Shaping a helical minibinder against nascent polypeptide-associated complex protein

A phenylalanine juts from a strand of the target, nascent polypeptide-associated complex protein, at a site where helices and strands form a surface rich in methionine and leucine. A 68-residue minibinder lies against this surface. The structures and binding changes described here all come from computer prediction, and none is measured at the bench.

Target sequence: MRGFSSRELRRLMRRLGMEMKPIENVQRVIIEAEDRNYIVEQPQVLVMSMRKGETVVQIFGKLKEEEKKEAKEALEISEEDVELVASQTGVSKEEARKALIEAEGDIAAAILLLEARKGA

Starting binder: SEMEKKVFLLATAIPLIEYLVKENPGMSQEKKDIIEKRKDNLVDNVEDLTYEEIKKGLKETFDLVLQQ

Here is the predicted structure of the unmutated complex.
């Protein structure tokens, strides 16, 4: 690769107190918004630093949108999950449901949380 | 400053041009060479070119990349 212009550009930027650096070996960038995630796999990422300390990040690649259904579905607590947690821990369904909400839908984490409360 | 504006514009536009060329493996080597020369000319002459001339040169380079 013959990047003379890239070298000259970097030199000019340094003279002005600016810098452009790649972030190497990025596997993915995730942009988390309220309703969805945006993912870029194997992106090229460049960070430009300005004299005032501001930064600009350029991300090059194919943008993929993913709805946060999996996260919201993990917060949808099924009655089957509630029953499982309650039966395994001996607590009421109400307490099992609260533990599942606190554990973000993770059954194993909810059970561990409830077991820790018993030992207190 | 005017120089900071010109360099900022080049610093943001040139990596995009390079990315677009990279993602078009069907582009002829002749066309890639022309694009490289245009990029070099803008950088090498940044002090002598006006901001408007740099914008025009970048537009012409993008037109080549996008098959204008």
């Amino acid at each position: 690769m013959r990047g003379f212009s890239s070298r000259e550009l970097r030199r000019l930027m340094r003279r002005l107190g600016m810098e452009m650096k790649p972030i190497e070996n990025v596997q993915r960038v995730i942009i988390e918004a309220e309703d969805r995630n945006y993912i870029v796999e194997q992106p090229q990422v460049l960070v430009m630093s300005m004299r005032k300390g501001e930064t600009v990040v350029q991300i090059f690649g194919k943008l993929k949108e993913e709805e946060k259904k999996e996260a919201k579905e993990a917060l949808e607590i099924s009655e089957e999950d509630v029953e499982l947690v309650a039966s395994q821990t001996g607590v009421s369904k109400e307490e099992a449901r609260k533990a599942l909400i606190e554990a973000e839908g993770d059954i194993a984490a909810a059970i561990l949380l409830l077991e820790a409360r018993k030992g207190a | 400053s005017e120089m900071e504006k010109k360099v900022f514009l080049l610093a943001t536009a040139i990596p995009l041009i390079e990315y677009l060329v990279k993602e078009n493996p069907g582009m002829s080597q002749e066309k890639k060479d022309i694009i490289e020369k245009r990029k070099d000319n803008l950088v090498d002459n940044v002090e002598d070119l006006t901001y408007e001339e740099i914008k025009k040169g970048l537009k012409e380079t993008f037109d080549l990349v996008l098959q204008q």

The binder's first helix supplies most of the starting interface. Its V7, F8 and A11 lie among target methionines, while its P15, L16 and Y19 gather around that phenylalanine, F60. Its second helix meets target E8, L9, L12 and R15. Each round alters the running best, initially this design.

Round 1 makes F8K+K39F, and this variant is predicted to be a stronger binder of the target. On the first helix, binder F8 lies against target M18, M48 and M50, whereas the lysine keeps only M50, and the salt bridge from binder E4 to target R51 also goes. Position 39, on the binder's second helix, has no stable partner before or after. The contacts do not explain the gain, but both substitutions are carried forward.

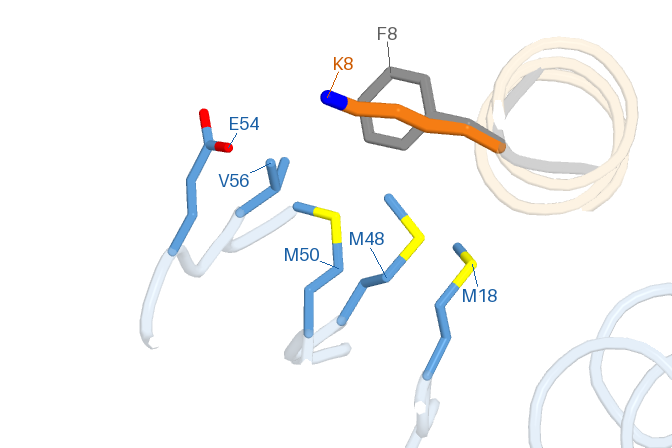
F8K, with the old side chain in gray, the new one in orange, and target M18, M48, M50, E54 and V56 in blue. Dashes in these pictures mark polar contacts in a single prediction; the text follows the consensus of the predictions, so the two can differ.

In round 2, V7T+I14F+E47K is expected to weaken the complex. Binder T7 keeps the valine's neighbors and adds target L12, but brings a hydroxyl into nonpolar surroundings. Binder F14 gains contact with target S6 and L9, while the charge reversal at 47 removes a salt bridge to target R15. The hydroxyl or the lost ion pair could be responsible, and the running best stands.

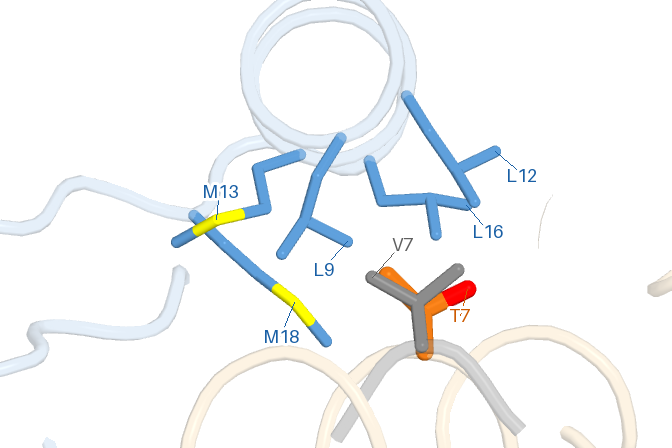
V7T beside target L9, L12, M13, L16 and M18.

Round 3 puts A11G+Y19Q+K32A on the binder, and computed binding is down against the running best. Binder A11 rests its methyl group on target M13, whereas glycine only grazes the surrounding residues. Binder Q19 still meets target F60, though without an aromatic ring, and position 32 has no lasting contact either way. Poorer packing and a looser helix are plausible causes. None is kept.

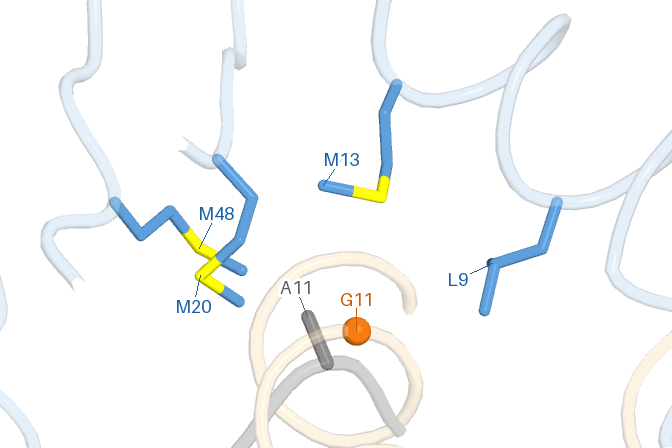
A11G among target L9, M13, M20 and M48.

In silico, round 4's I14T+K22E should not appreciably alter affinity. Binder I14 only brushes target L9, while threonine settles against target F4 and S5 in the N-terminal loop. Binder position 22 stays at the fringe of target Q44 with either charge. Elsewhere, gains such as binder F39 on target L9 may offset losses such as binder V46 on target L12. The running best is unchanged.

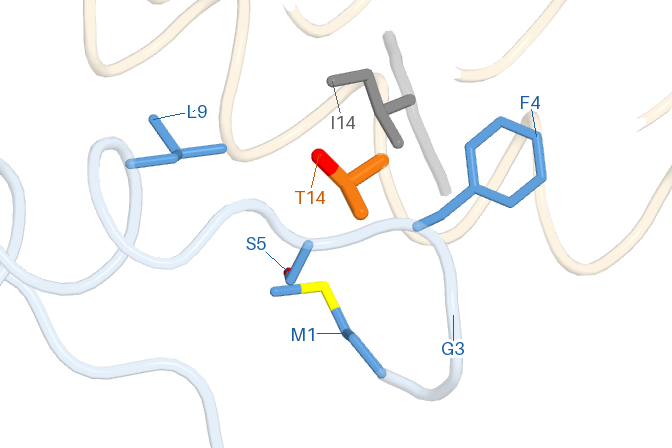
I14T near target M1, G3, F4, S5 and L9.

According to the prediction for round 5, E18Y+Y19K+D44E makes the binder worse at holding the target. Binder E18 hydrogen-bonds to the backbone of target G3, and tyrosine finds no replacement partner. Binder K19 stays on target F60 but offers no ring, and E44 loses the aspartate's faint contact with target E8. The missing hydrogen bond or ring may account for the decline, and the set is dropped.

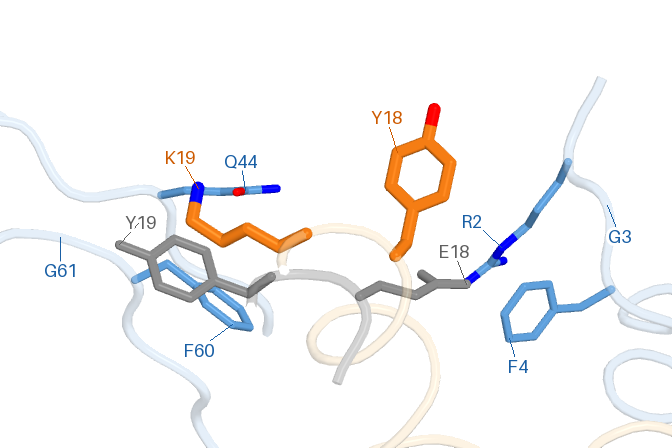
E18Y and Y19K with target R2, G3, F4, Q44, F60 and G61.

Round 6 evaluates I14M+K22Q+E36Q, which helps predicted binding. The flexible methionine at binder position 14 spreads across target F4, S5, S6 and L9. On the second helix, binder Q36 trades the glutamate's salt bridge with target R2 for packing against F4 and a hydrogen bond to the S5 backbone. Binder Q22 remains marginal to target Q44. Gripping the loop from both helices probably supplies the benefit, and all three substitutions enter the running best.

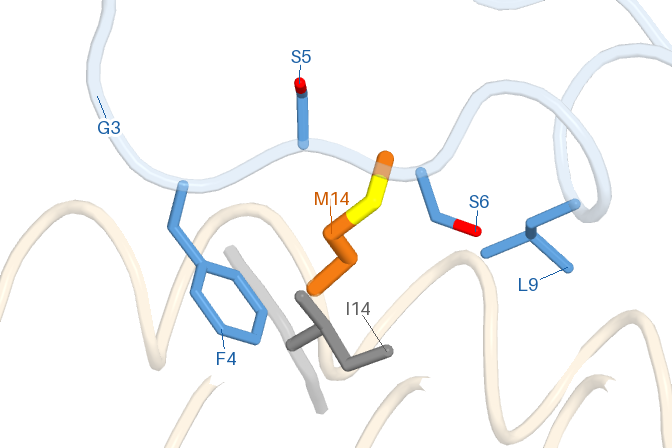
I14M alongside target G3, F4, S5, S6 and L9.

As a variant of the running best, round 7's T12L+P15G+D44S is predicted to be a stronger binder. Binder L12 preserves the backbone hydrogen bond to target Q58 and now packs against Q58 as well as M48. Binder G15 gives up most of the proline's contact with target M20, L46, Q58 and F60, while binder S44 gains a hydrogen bond to target E8. Removing a mid-helix proline may also relieve strain, although the contributions cannot be separated. All three are retained.

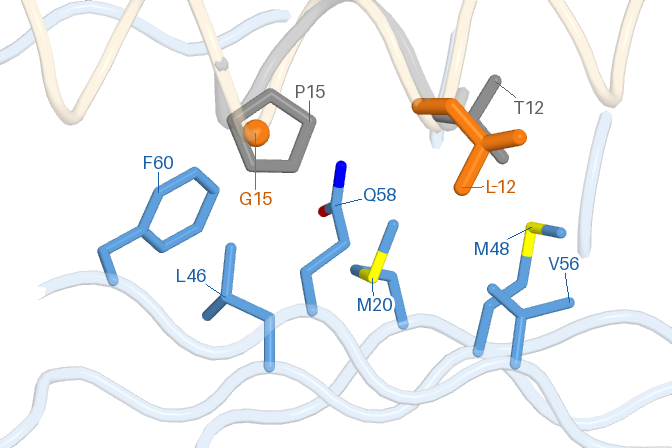
T12L and P15G facing target M20, L46, M48, V56, Q58 and F60.

In round 8, L9A+E18G+F62K is expected to strengthen the complex. Binder positions 9 and 62, on the first and third helices, have no regular partner on the target before or after, and G18 largely surrenders the glutamate's contact with target F4. The interface offers no clear explanation. This variant becomes the running best.

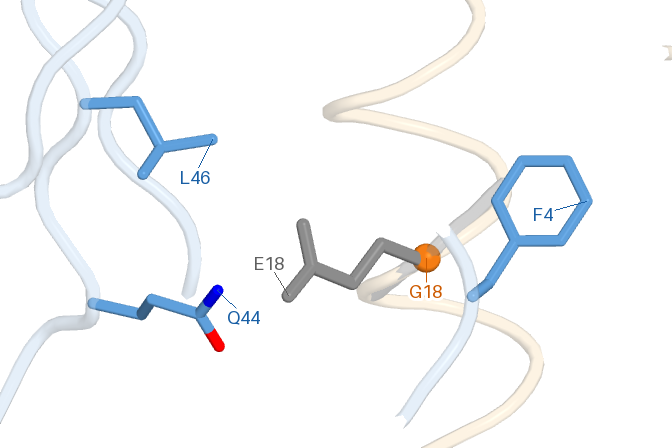
E18G with target F4, Q44 and L46.

Round 9 places E4K+Q22N on the binder, and modelled binding is flat against the running best. Binder K4 lies along target L16 and M18, where glutamate only skims L16 and R51. However, the shorter binder N22 loses the hydrogen bond that Q22 by now makes to target Q44, and binder K8 leaves target M50. These effects may cancel, and neither substitution is adopted.

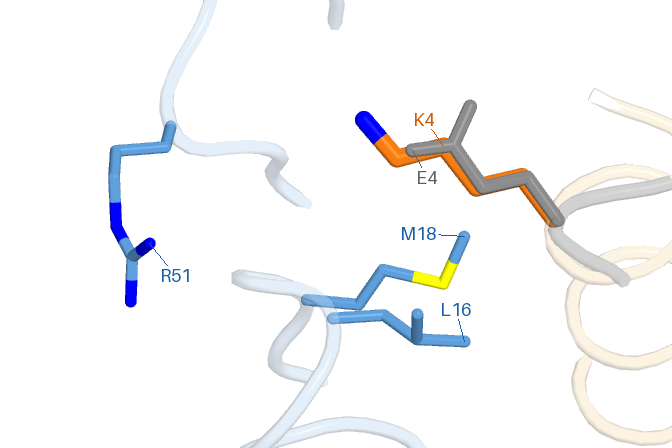
E4K near target L16, M18 and R51.

In silico, V7L+L12N+F39A in round 10 should lower affinity. Binder L7 adds target L12 to the valine's contacts. Binder N12 keeps the backbone hydrogen bond to target Q58 but loses the leucine's packing on M48 and Q58. Binder F39 has by this stage settled against target F4, S6 and L9, and alanine scarcely reaches F4. The loss of nonpolar contact on both helices is a likely cause, and the variant is set aside.

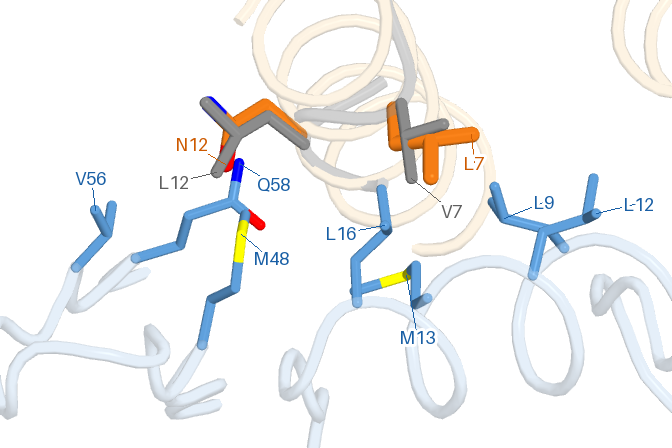
V7L and L12N with target L9, L12, M13, L16, M48, V56 and Q58.

According to the prediction for round 11, E4L+L10K+L12F makes the binder far worse at holding the target. No reliable bound arrangement emerges, so the new contacts are unknown. In the running best, binder E4 is peripheral, binder L10 rests on target L9, and binder L12 fits against target M48 and Q58. A charge at 10 or a rigid ring at 12 might disrupt that packing. Nothing is carried forward.

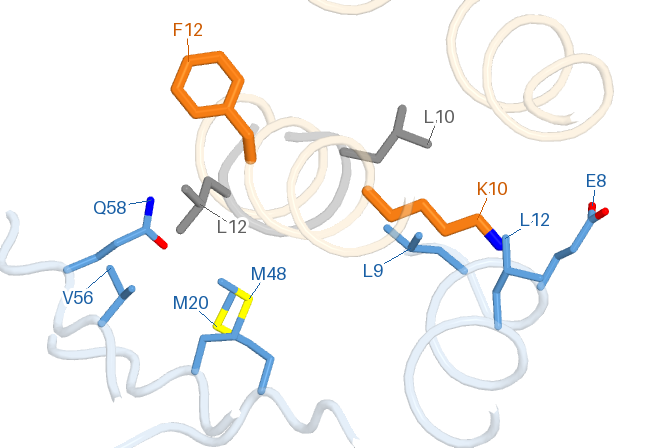
L12F and L10K laid onto the earlier design's pose, with target E8, L9, L12, M20, M48, V56 and Q58.

Round 12 evaluates A11L+L16A+Y19F, which greatly hurts predicted binding. Binder L11 reaches beyond target M13 to L9, M20 and M48, but these extra contacts may signal crowding in a space suited to alanine. Binder A16 loses most of the leucine's hold on target F60, while binder F19 keeps F60 and adds target Q44. The running best stays in place.

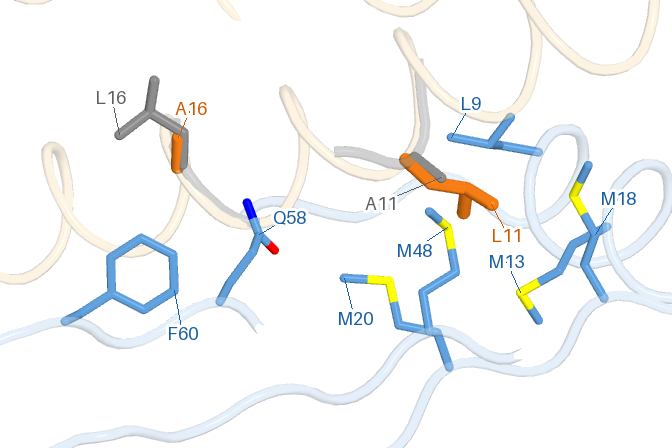
A11L and L16A among target L9, M13, M18, M20, M48, Q58 and F60.

As a variant of the running best, round 13's E4L+I17Y+Q36Y is predicted to be a much weaker binder. Binder Y36 lies against target G3, F4, E8 and L12 but lacks the glutamine's hydrogen bond to S5. Binder Y17 holds target F4 more loosely than isoleucine does, and binder L4 meets target M50. The whole binder shifts, drawing its V7 off target M13 and its K8 off target M48 and M50. Perhaps the loop cannot accommodate the bulky tyrosines in the earlier arrangement. The set is discarded.

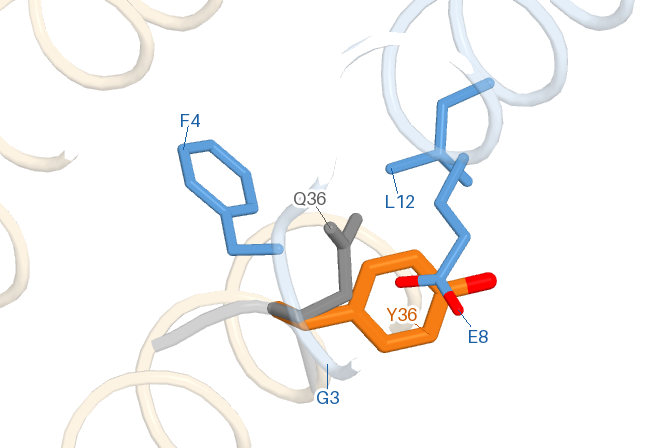
Q36Y with target G3, F4, E8 and L12, the old binder laid onto the new pose.

In round 14, A11Q+I17Q+F39I is expected to weaken the complex sharply. Binder Q11 pushes a polar amide among target L9, M13, M20 and M48. Binder Q17 and I39 lose their predecessors' contacts, and binder M14 and I35 also release target F4. Crowding at 11 and the loosened grip on the loop are both credible causes, and the running best is retained.

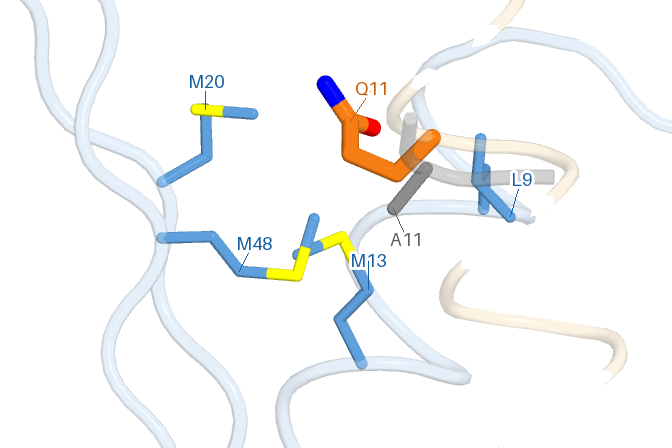
A11Q amid target L9, M13, M20 and M48.

Round 15 puts L10N+A11P+M14I on the binder, and computed binding is far below the running best. The binder cannot be placed with confidence, so any explanation rests on the old contacts, those of binder L10 with target L9, binder A11 with target M13, and binder M14 with the loop. Asparagine removes nonpolar surface, proline can distort a helix, and isoleucine has less reach than methionine. None is adopted.

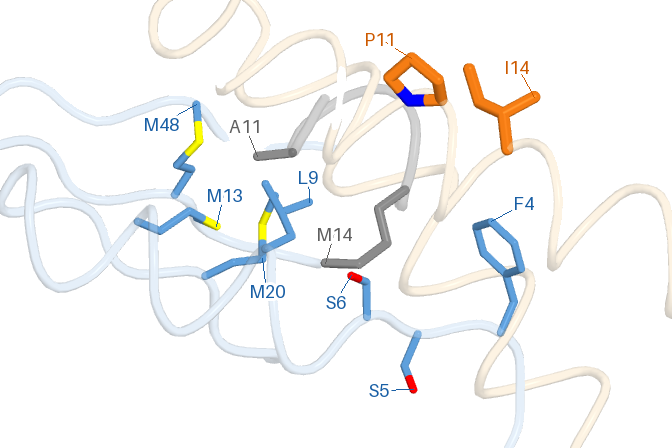
M14I and A11P laid onto the earlier design's pose, with target F4, S5, S6, L9, M13, M20 and M48.

In silico, round 16's K8R+L12N+Y19F should lower affinity. Binder R8 keeps the lysine's contacts with target M48 and M50, and binder F19 keeps target F60 while adding Q44. Binder N12 again preserves the backbone hydrogen bond but loses packing on target M48 and Q58. The parallel with round 10 points toward position 12, although neither round isolates it. The variant is not kept.

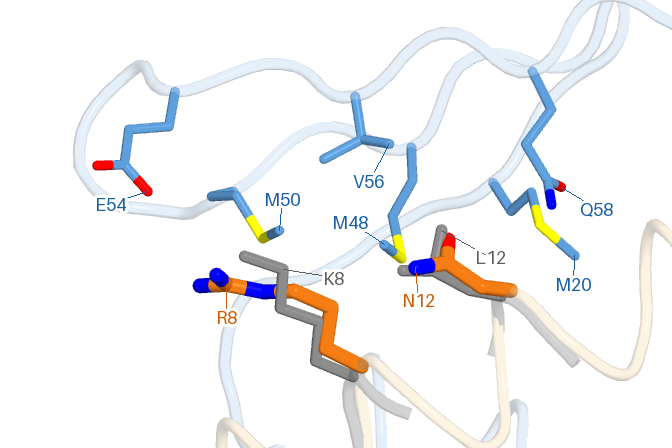
K8R and L12N with target M20, M48, M50, E54, V56 and Q58.

The best design overall is that of round 8, which is predicted to bind far better than the start and has a confidently modelled interface. It carries F8K+L9A+T12L+I14M+P15G+E18G+K22Q+E36Q+K39F+D44S+F62K.

Final binder: SEMEKKVKALALAMGLIGYLVQENPGMSQEKKDIIQKRFDNLVSNVEDLTYEEIKKGLKETKDLVLQQ

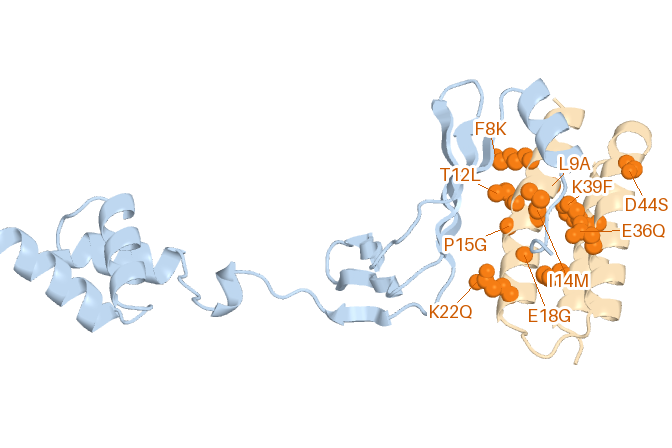
The final complex, with the target in pale blue, the binder in pale orange, and side chains that differ from the start as orange spheres.

The predictions favor a largely nonpolar face on the binder's first helix. Its V7, L10 and small A11 meet the target helix bearing L9, M13 and L16. Along the target's strands, binder K8 lies on M48 and M50, binder L12 packs on M48 and Q58, and binder L16 and Y19 cover F60. They also favor enclosing target F4 with the binder's hydrophobic M14, I17, I35 and F39, while neutral polar side chains at binder Q36, S44 and Q22 hydrogen-bond to the target's S5 backbone, E8 and Q44, respectively.

Because the substitutions come in groups, advice on any single position remains an inference. On that footing, the predictions favor keeping alanine at binder position 11 and leucine at 12, and avoiding polar residues at 10, tyrosines at 17 and 36, and smaller side chains at 16 and 39.